Biochemist: The target is 4-oxalocrotonate tautomerase from Betaproteobacteria.

Target sequence: MPSATVVLCGKKPEAARINTLHREMALIIERDLGALKALVSTRVLWDDAGTWSVAGIAIDESTAGTGAFVEILIAADAVDEQQMATAMKSIQATLTDLLGKNALPPYVVFTRVPTECWGFKGKSIKQIKSEMRS

Starting minibinder: SKTLYAKIKSTSDEETDEIILSIAEILLDKGGKGEEAMFESVYELVRENSEAMGLSEEALKEDARELMKYVKKRMFI

Folding the sequences together gives this model.
């Protein structure tokens, strides 16, 4: 159920590194958050150089390497602070290993989503969980 | 004894992910029809994927119950 979005900016890496990033994100979310890897979705988005800035200075191929911003949507109350802290460290290490030195530290942000706000096949997760309860 | 649940926990490869996904889909599709309907479908899937393991019918059913519990607990994280 978790959904991750990784937004990158700057020098675009080779497709093989992007494929490894997809695989590593699913592994981290399973290992550190206790999710099912088979149900993890990850989106990797690439912004053109100059479309992203930090401190008002644009990230480009000559000055910054690669910027990164990671958002992970999880069900509210599904994981605790320690699990998130562990995942944040793992994601930072993976980004450094795969993408090299980033111009700025990647932000890794968890967004807790109430289960009534998360739909699957036309039903909320809250509704699906209620139907399974017995 | 070696069960499908033990294999999934230790291996975590593409084949075991497909099995987990299939179990989750069964639970989503049949969750409104009750525990027995979910169990029967999960048991059939476990039996199909455990043919080489030489497990008794009783062991396969217990494995299916453990797998259902494992997936239910984790699929909504």
């Amino acid at each position: 159920m978790p959904s991750a979005t990784v937004v990158l900016c700057g020098k675009k890496p080779e497709a093989a590194r992007i494929n490894t990033l997809h695989r590593e994100m699913a592994l981290i979310i399973e290992r550190d958050l206790g999710a099912l890897k088979a149900l993890v979705s990850t989106r990797v988005l690439w912004d053109d150089a100059g479309t992203w800035s930090v401190a008002g200075i644009a990230i480009d191929e000559s000055t910054a390497g690669t910027g990164a911003f990671v958002e992970i949507l999880i069900a509210a109350d599904a994981v605790d602070e320690q699990q998130m802290a562990t995942a944040m460290k793992s994601i930072q290490a993976t980004l450094t290993d795969l993408l090299g030195k980033n111009a700025l530290p990647p932000y890794v942000v968890f967004t807790r989503v109430p289960t009534e706000c998360w739909g699957f096949k036309g039903k909320s997760i809250k509704q699906i969980k209620s139907e399974m309860r017995s | 004894s070696k069960t499908l649940y033990a294999k999934i926990k230790s291996t975590s490869d593409e084949e075991t992910d497909e099995i987990i996904l299939s179990i989750a889909e069964i639970l989503l599709d049949k969750g409104g029809k009750g525990e027995e309907a979910m169990f029967e479908s999960v048991y059939e899937l476990v039996r199909e994927n455990s043919e080489a393991m030489g497990l008794s019918e009783e062991a396969l059913k217990e494995d299916a119950r453990e797998l259902m519990k494992y997936v239910k607990k984790r699929m909504f994280i």

Structural biologist: Every structure and binding outcome here comes from computation, not from experiment.

Biochemist: The first round changes the binder from A to R at position 24, L to V at 28 and M to R at 38. What happens?

Structural biologist: In the binder's second helix, A24 rests on target L39, and L28 on target F120 and I128, while M38 in the third helix has no stable partner. The set is predicted to improve binding and becomes the template. R24 now reaches F120 as well, V28 keeps the leucine's partners, and R38 lies against target M132, hydrogen-bonding to the backbone there and at S134. Arginine's reach probably helps, though no single substitution can take the credit.

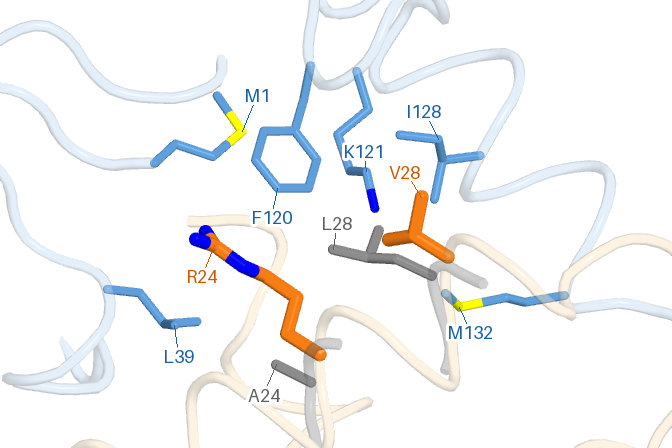
L to V at position 28 and A to R at 24 near target L39, F120 and I128, with old side chains gray, new ones orange and target residues blue. Here and below, any dashes link polar atoms that lie close in one sampled model; the description keeps to bonds found in a majority of the models.

Biochemist: What about R to L at position 74?

Structural biologist: R74, in the fourth helix, lies on target L36 and hydrogen-bonds to the backbone of G34. Computed binding drops sharply, with no reliable pose. Leucine is shorter and has no side-chain hydrogen-bond donor, which may matter beside this target loop.

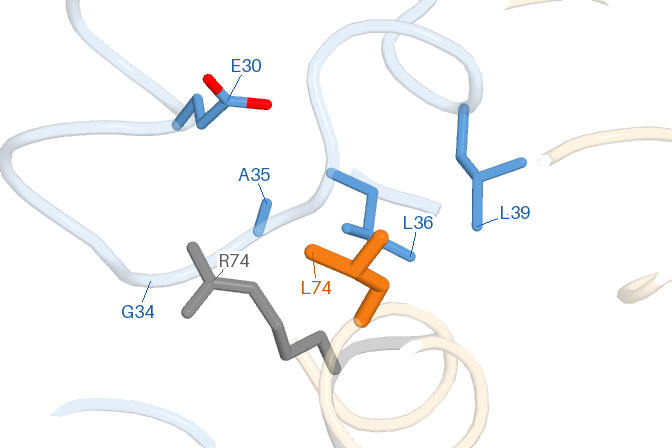
R to L at position 74, overlaid on the template's pose, near target G34 and L36.

Biochemist: And E to D at position 25, with K to E at 73?

Structural biologist: E25 only grazes target K121, and K73 has no lasting contact. The pair is computed to be favorable and is carried forward. D25 forms a salt bridge with K121, while E73 stays off the target. The shorter acid plausibly positions its charge better, although the two substitutions are not separated.

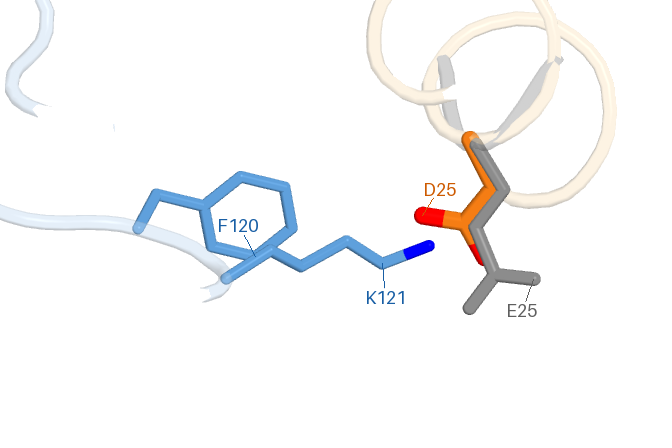
E to D at position 25 near target F120 and K121.

Biochemist: Next comes R to Q at position 24, with I to L at 77.

Structural biologist: R24 covers target L39 and F120. The terminal I77 touches target P2, A35 and A78 and makes a backbone hydrogen bond with A75. This variant underperforms in silico. Q24 keeps the same partners, but L77 trades P2 for G34 and loses the hydrogen bond, so the tail may sit less well.

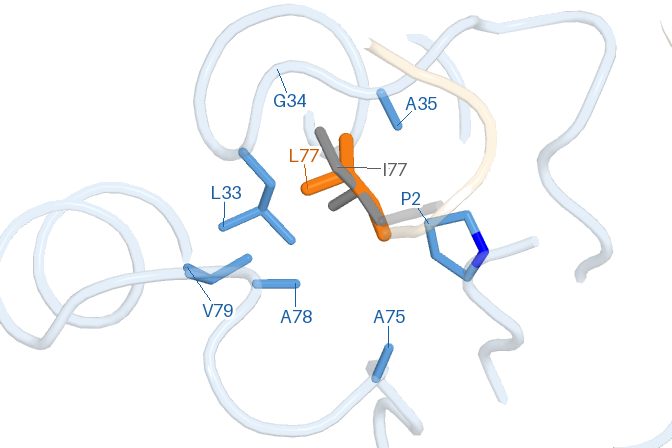
I to L at position 77 near target P2, A35, A75 and A78.

Biochemist: How about G to A at position 32, G to E at 34 and R to W at 38?

Structural biologist: Binder G32 brushes target E131 and S134, binder G34 brushes S134, and R38 holds M132. The variant is predicted to bind more weakly. A32 gains contact with E131 and M132, but E34 finds no partner, and W38 touches M132 without the hydrogen bond. Losing that bond or the glycines' flexibility could be responsible.

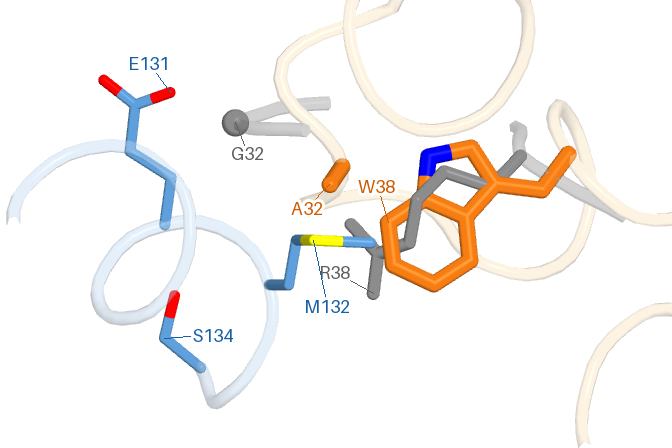
R to W at position 38 and G to A at 32 near target E131, M132 and S134.

Biochemist: What does R to K at position 47 do?

Structural biologist: R47, in the third helix, makes no regular contact with the target. Computed binding is essentially unchanged, so the template stays. Lysine keeps the charge and likewise has no target partner.

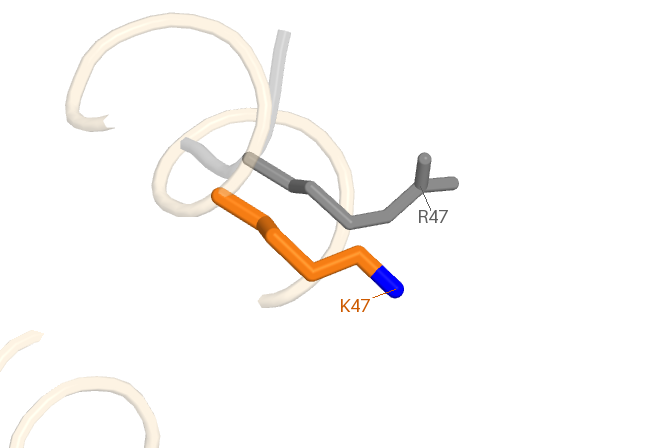
R to K at position 47, with no target residue close enough to draw.

Biochemist: Then L to W at position 21, with G to D at 31?

Structural biologist: L21 sits on target A38, and G31 skims target E131, M132 and S134. The pair is predicted to impair binding. W21 adds a hydrogen bond to the A38 backbone, but D31 has no partner, and binder I20 loses L36, D29 its salt bridge to K121, and R38 its hydrogen bond to M132. The added bulk may shift the whole helix.

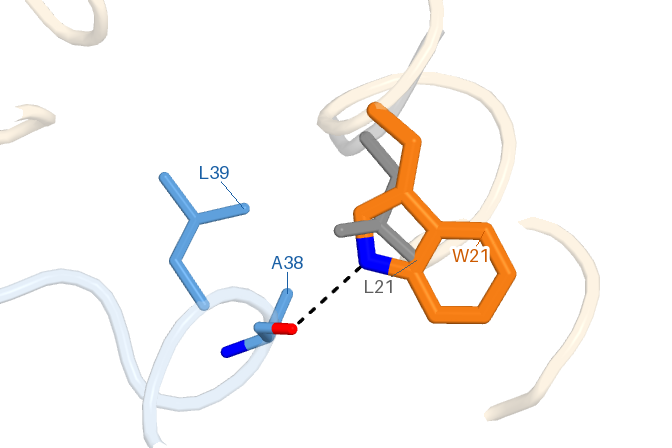
L to W at position 21 near target A38 and L39.

Biochemist: And F to E at position 76?

Structural biologist: F76, in the binder's tail, nestles against target I125, I128, K129 and M132. The substitution is computed to be strongly unfavorable, and no convincing complex emerges. A carboxylate is probably a poor replacement for an aromatic ring on this largely hydrophobic surface.

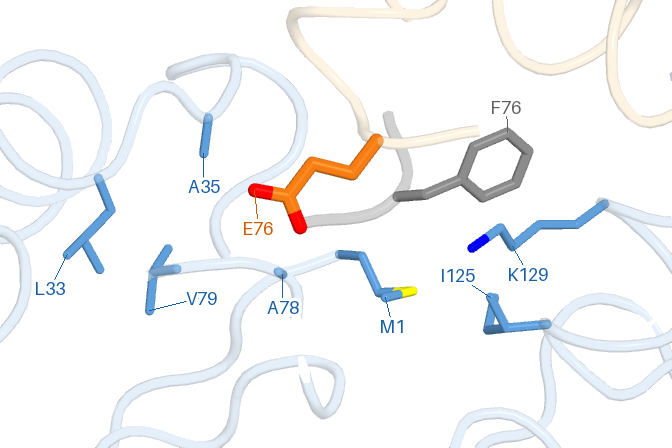
F to E at position 76, overlaid on the template's pose, near target M1, I125 and K129.

Biochemist: What about R to A at position 24, D to E at 25 and V to L at 28?

Structural biologist: In the template these residues engage target L39, F120, K121 and I128. Restoring the starting residues makes computed binding go down. A24 no longer reaches F120 and E25 loses the K121 salt bridge, which apparently outweighs L28's added contact with target M1.

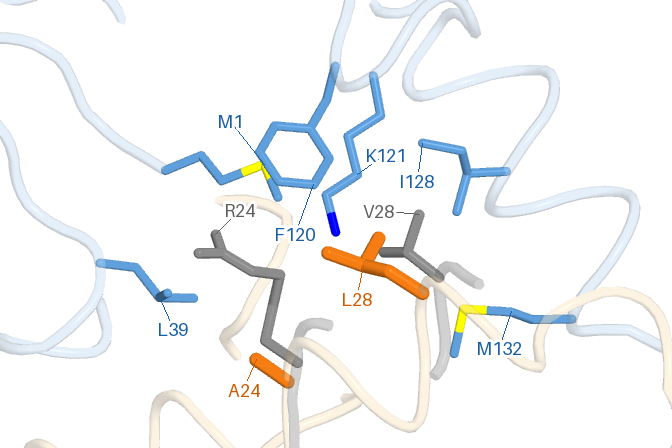
V to L at position 28 and R to A at 24 near target M1, L39, F120 and I128.

Biochemist: How does R to A at position 74 fare?

Structural biologist: R74's steady partner in this template is target L36. The alanine variant is predicted to bind more weakly. It still touches L36, but neighboring binder V71 no longer does. Together with the leucine result, this suggests that hydrophobic contact alone cannot replace the long, charged side chain.

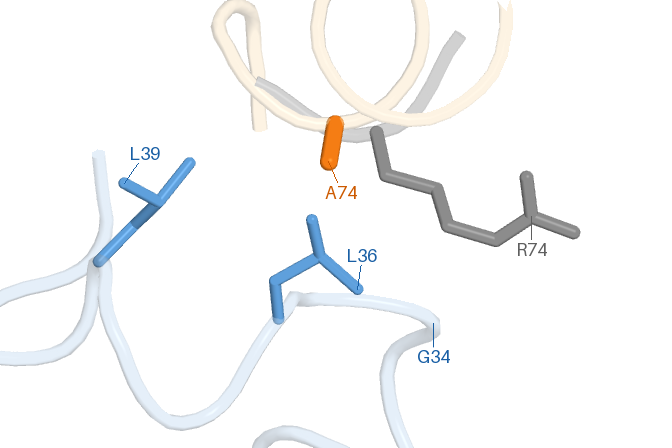
R to A at position 74 near target G34, L36 and L39.

Biochemist: Now S to Y at position 12, L to Y at 21 and D to E at 25.

Structural biologist: S12, in a loop, lightly touches target E30 and K37, L21 meets A38, and D25 pairs with K121. Computed binding falls steeply, leaving no trustworthy pose. Crowding by the tyrosines or a weakened salt bridge might contribute, but there are no dependable contacts to tell us.

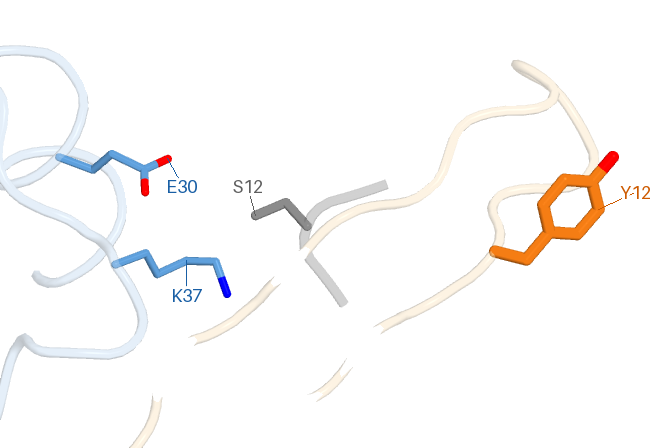
S to Y at position 12, overlaid on the template's pose, near target E30 and K37.

Biochemist: And G to K at position 32?

Structural biologist: G32 has only glancing contact with target E131 and S134. Predicted binding holds about level, and the template is kept. K32 makes a salt bridge with E131, while binder I77 loses its backbone bond to A75. The two may cancel, or an exposed charge pair may simply add little.

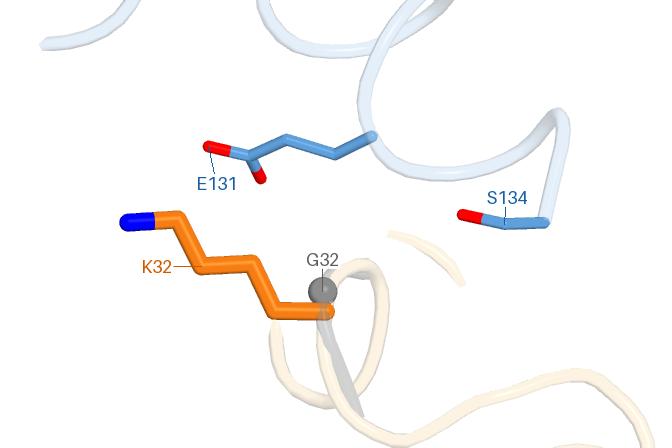
G to K at position 32 near target E131 and S134.

Biochemist: What of I to V at position 20, R to E at 24 and R to Q at 38?

Structural biologist: I20 lies on target L36 and A38, R24 on L39 and F120, and R38 on M132. The combination is computed to be unfavorable. V20 adds L39 and E24 keeps its partners, but Q38 lets go of the target. That is the most visible loss, though reversing the charge at 24 could also matter.

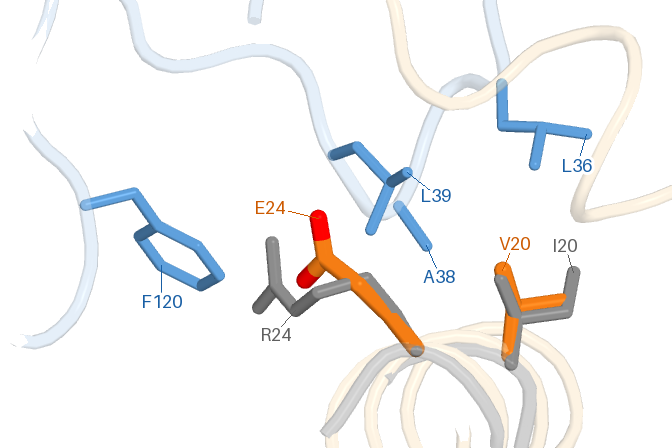
I to V at position 20 and R to E at 24 near target L36, A38, L39 and F120.

Biochemist: How about L to V at position 21?

Structural biologist: L21 contacts target A38. Valine outperforms it in silico, giving a new template. V21 touches the same alanine, so the contacts do not explain the gain. A smaller side chain may let the helix settle more comfortably, consistent with the setbacks when tryptophan or tyrosine is among the substitutions.

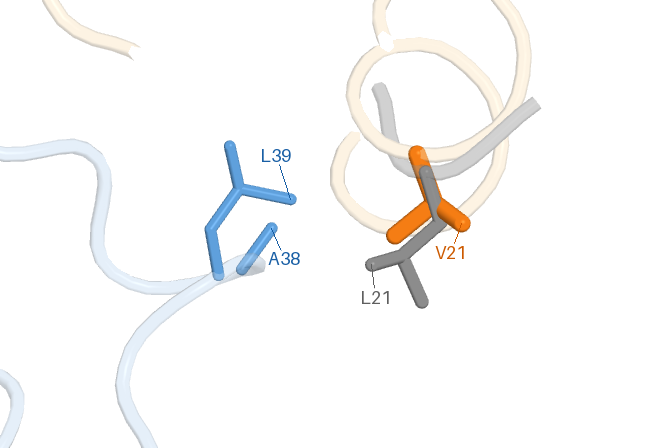
L to V at position 21 near target A38 and L39.

Biochemist: Next is R to S at position 24, with D to E at 25.

Structural biologist: R24 spans target L39 and F120, beside the salt bridge from D25 to K121. Computed binding goes down. S24 reaches only L39, E25 touches K121 without a salt bridge, and binder I20 loses the contact it now has with L39. Both reach and charge placement seem to suffer.

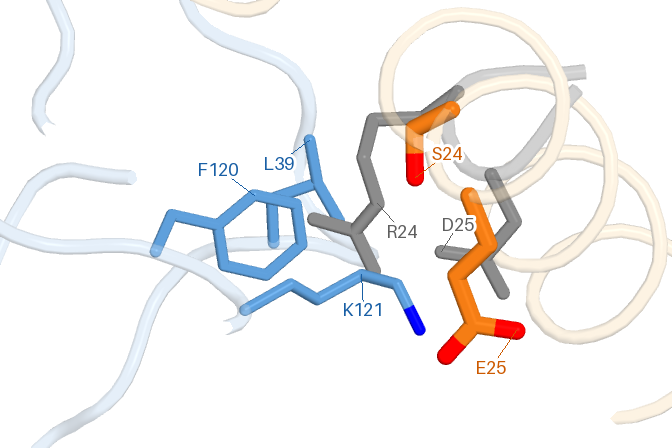
R to S at position 24 and D to E at 25 near target L39, F120 and K121.

Biochemist: And R to F at position 24, F to K at 76 and I to A at 77?

Structural biologist: R24 rests on target L39 and F120, F76 on I125, I128 and K129, and I77 on P2, A35 and A78. This variant is predicted to bind far more weakly. F24 adds target M1 and M132, but the tail rearranges: K76 moves into the isoleucine's former site, and A77 shifts to target M1 and W118. Vacating the phenylalanine's patch is a likely cost, as with glutamate at 76.

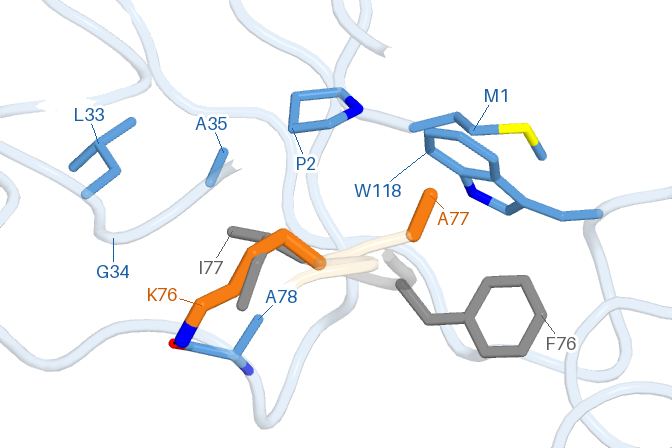
F to K at position 76 and I to A at 77 near target M1, P2, A35, A78 and W118.

Biochemist: What about R to Y at position 24, G to S at 34 and R to N at 74?

Structural biologist: R24 meets target L39 and F120, binder G34 grazes S134, and R74 lies on L36. The set is predicted to impair binding severely. Y24 and N74 keep those partners and S34 has none, yet binder I20 loses L39, V28 loses F120 and R38 no longer rests on M132. The interface seems to loosen broadly, and the earlier results at 74 make that substitution a suspect.

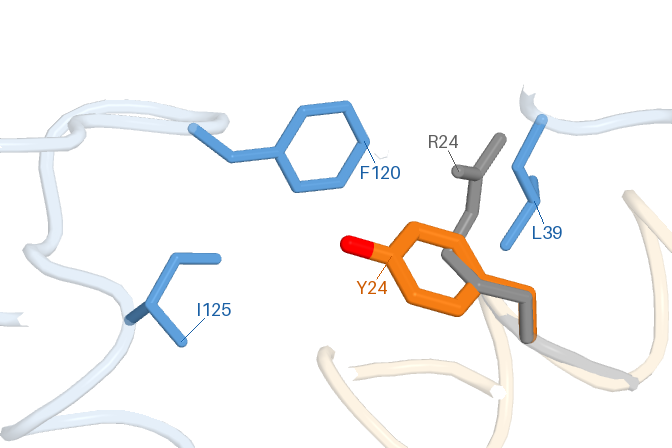
R to Y at position 24 near target L39, F120 and I125.

Biochemist: Then K to D at position 72?

Structural biologist: K72, in the fourth helix, leans on target M132. Computed binding hardly moves, and the template stands. D72 only just reaches the methionine, suggesting that this contact contributes little.

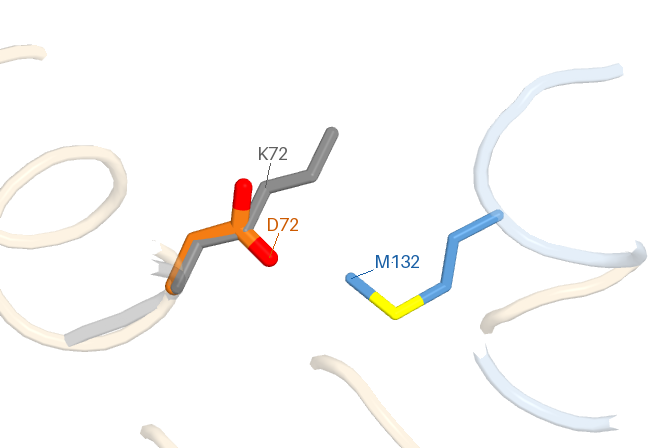
K to D at position 72 near target M132.

Biochemist: And R to W at position 24, V to I at 28 and D to F at 29?

Structural biologist: R24 and V28 cover target L39, F120 and I128, while D29 forms a salt bridge with K121. The variant underperforms in silico. W24 adds target M1 and K121, and I28 also reaches K121, but F29 has no partner and binder I20 loses L39. Extra bulk apparently fails to compensate for the lost charge pair.

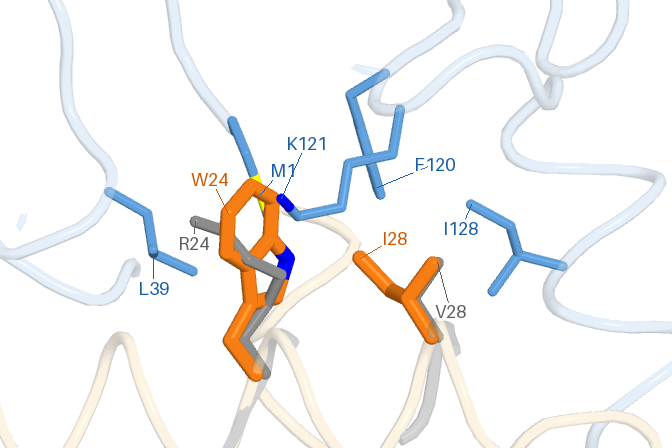
R to W at position 24 and V to I at 28 near target M1, L39, F120, K121 and I128.

Biochemist: Which design comes out best overall?

Structural biologist: The template with V21, R24, D25, V28, R38 and E73. It is predicted to bind far more tightly than the starting design, with a confidently modelled interface.

Its sequence: SKTLYAKIKSTSDEETDEIIVSIRDILVDKGGKGEEARFESVYELVRENSEAMGLSEEALKEDARELMKYVKERMFI

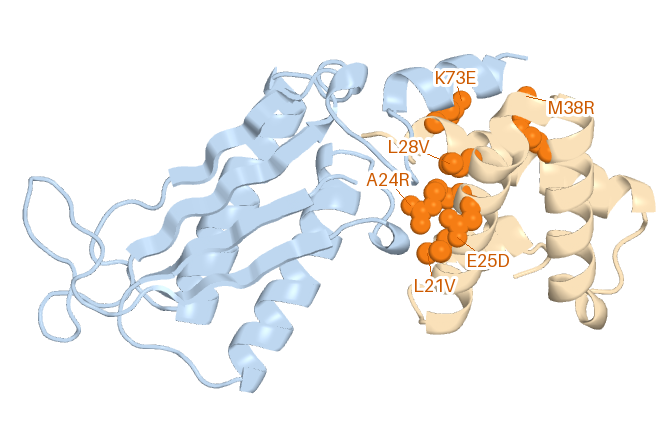
The final complex, with the target pale blue, the binder pale orange and side chains that differ from the start as orange spheres.

Biochemist: So what does this target want from a binder?

Structural biologist: The predictions favor compact hydrophobic residues along the second helix: I20 and V21 against target L36, A38 and L39, and V28 against F120 and I128. They favor long arginines at 24, across L39 and F120, at 38, bonding to the backbone of M132 and S134, and at 74, over L36. Aspartates supply the salt bridges, from binder position 17 to target K37 and from 25 and 29 to K121. In the tail, aromatic F76 covers target I125, I128 and K129, while I77 fits against P2, A35 and A78.

Binder positions 32, 47 and 72 tolerate the single substitutions tried. The predictions argue most directly against a charge at 76 or replacing R74. With less certainty, since the substitutions come in groups, they also disfavor bulky rings at 21 and giving up R24, R38 or the aspartates facing K121.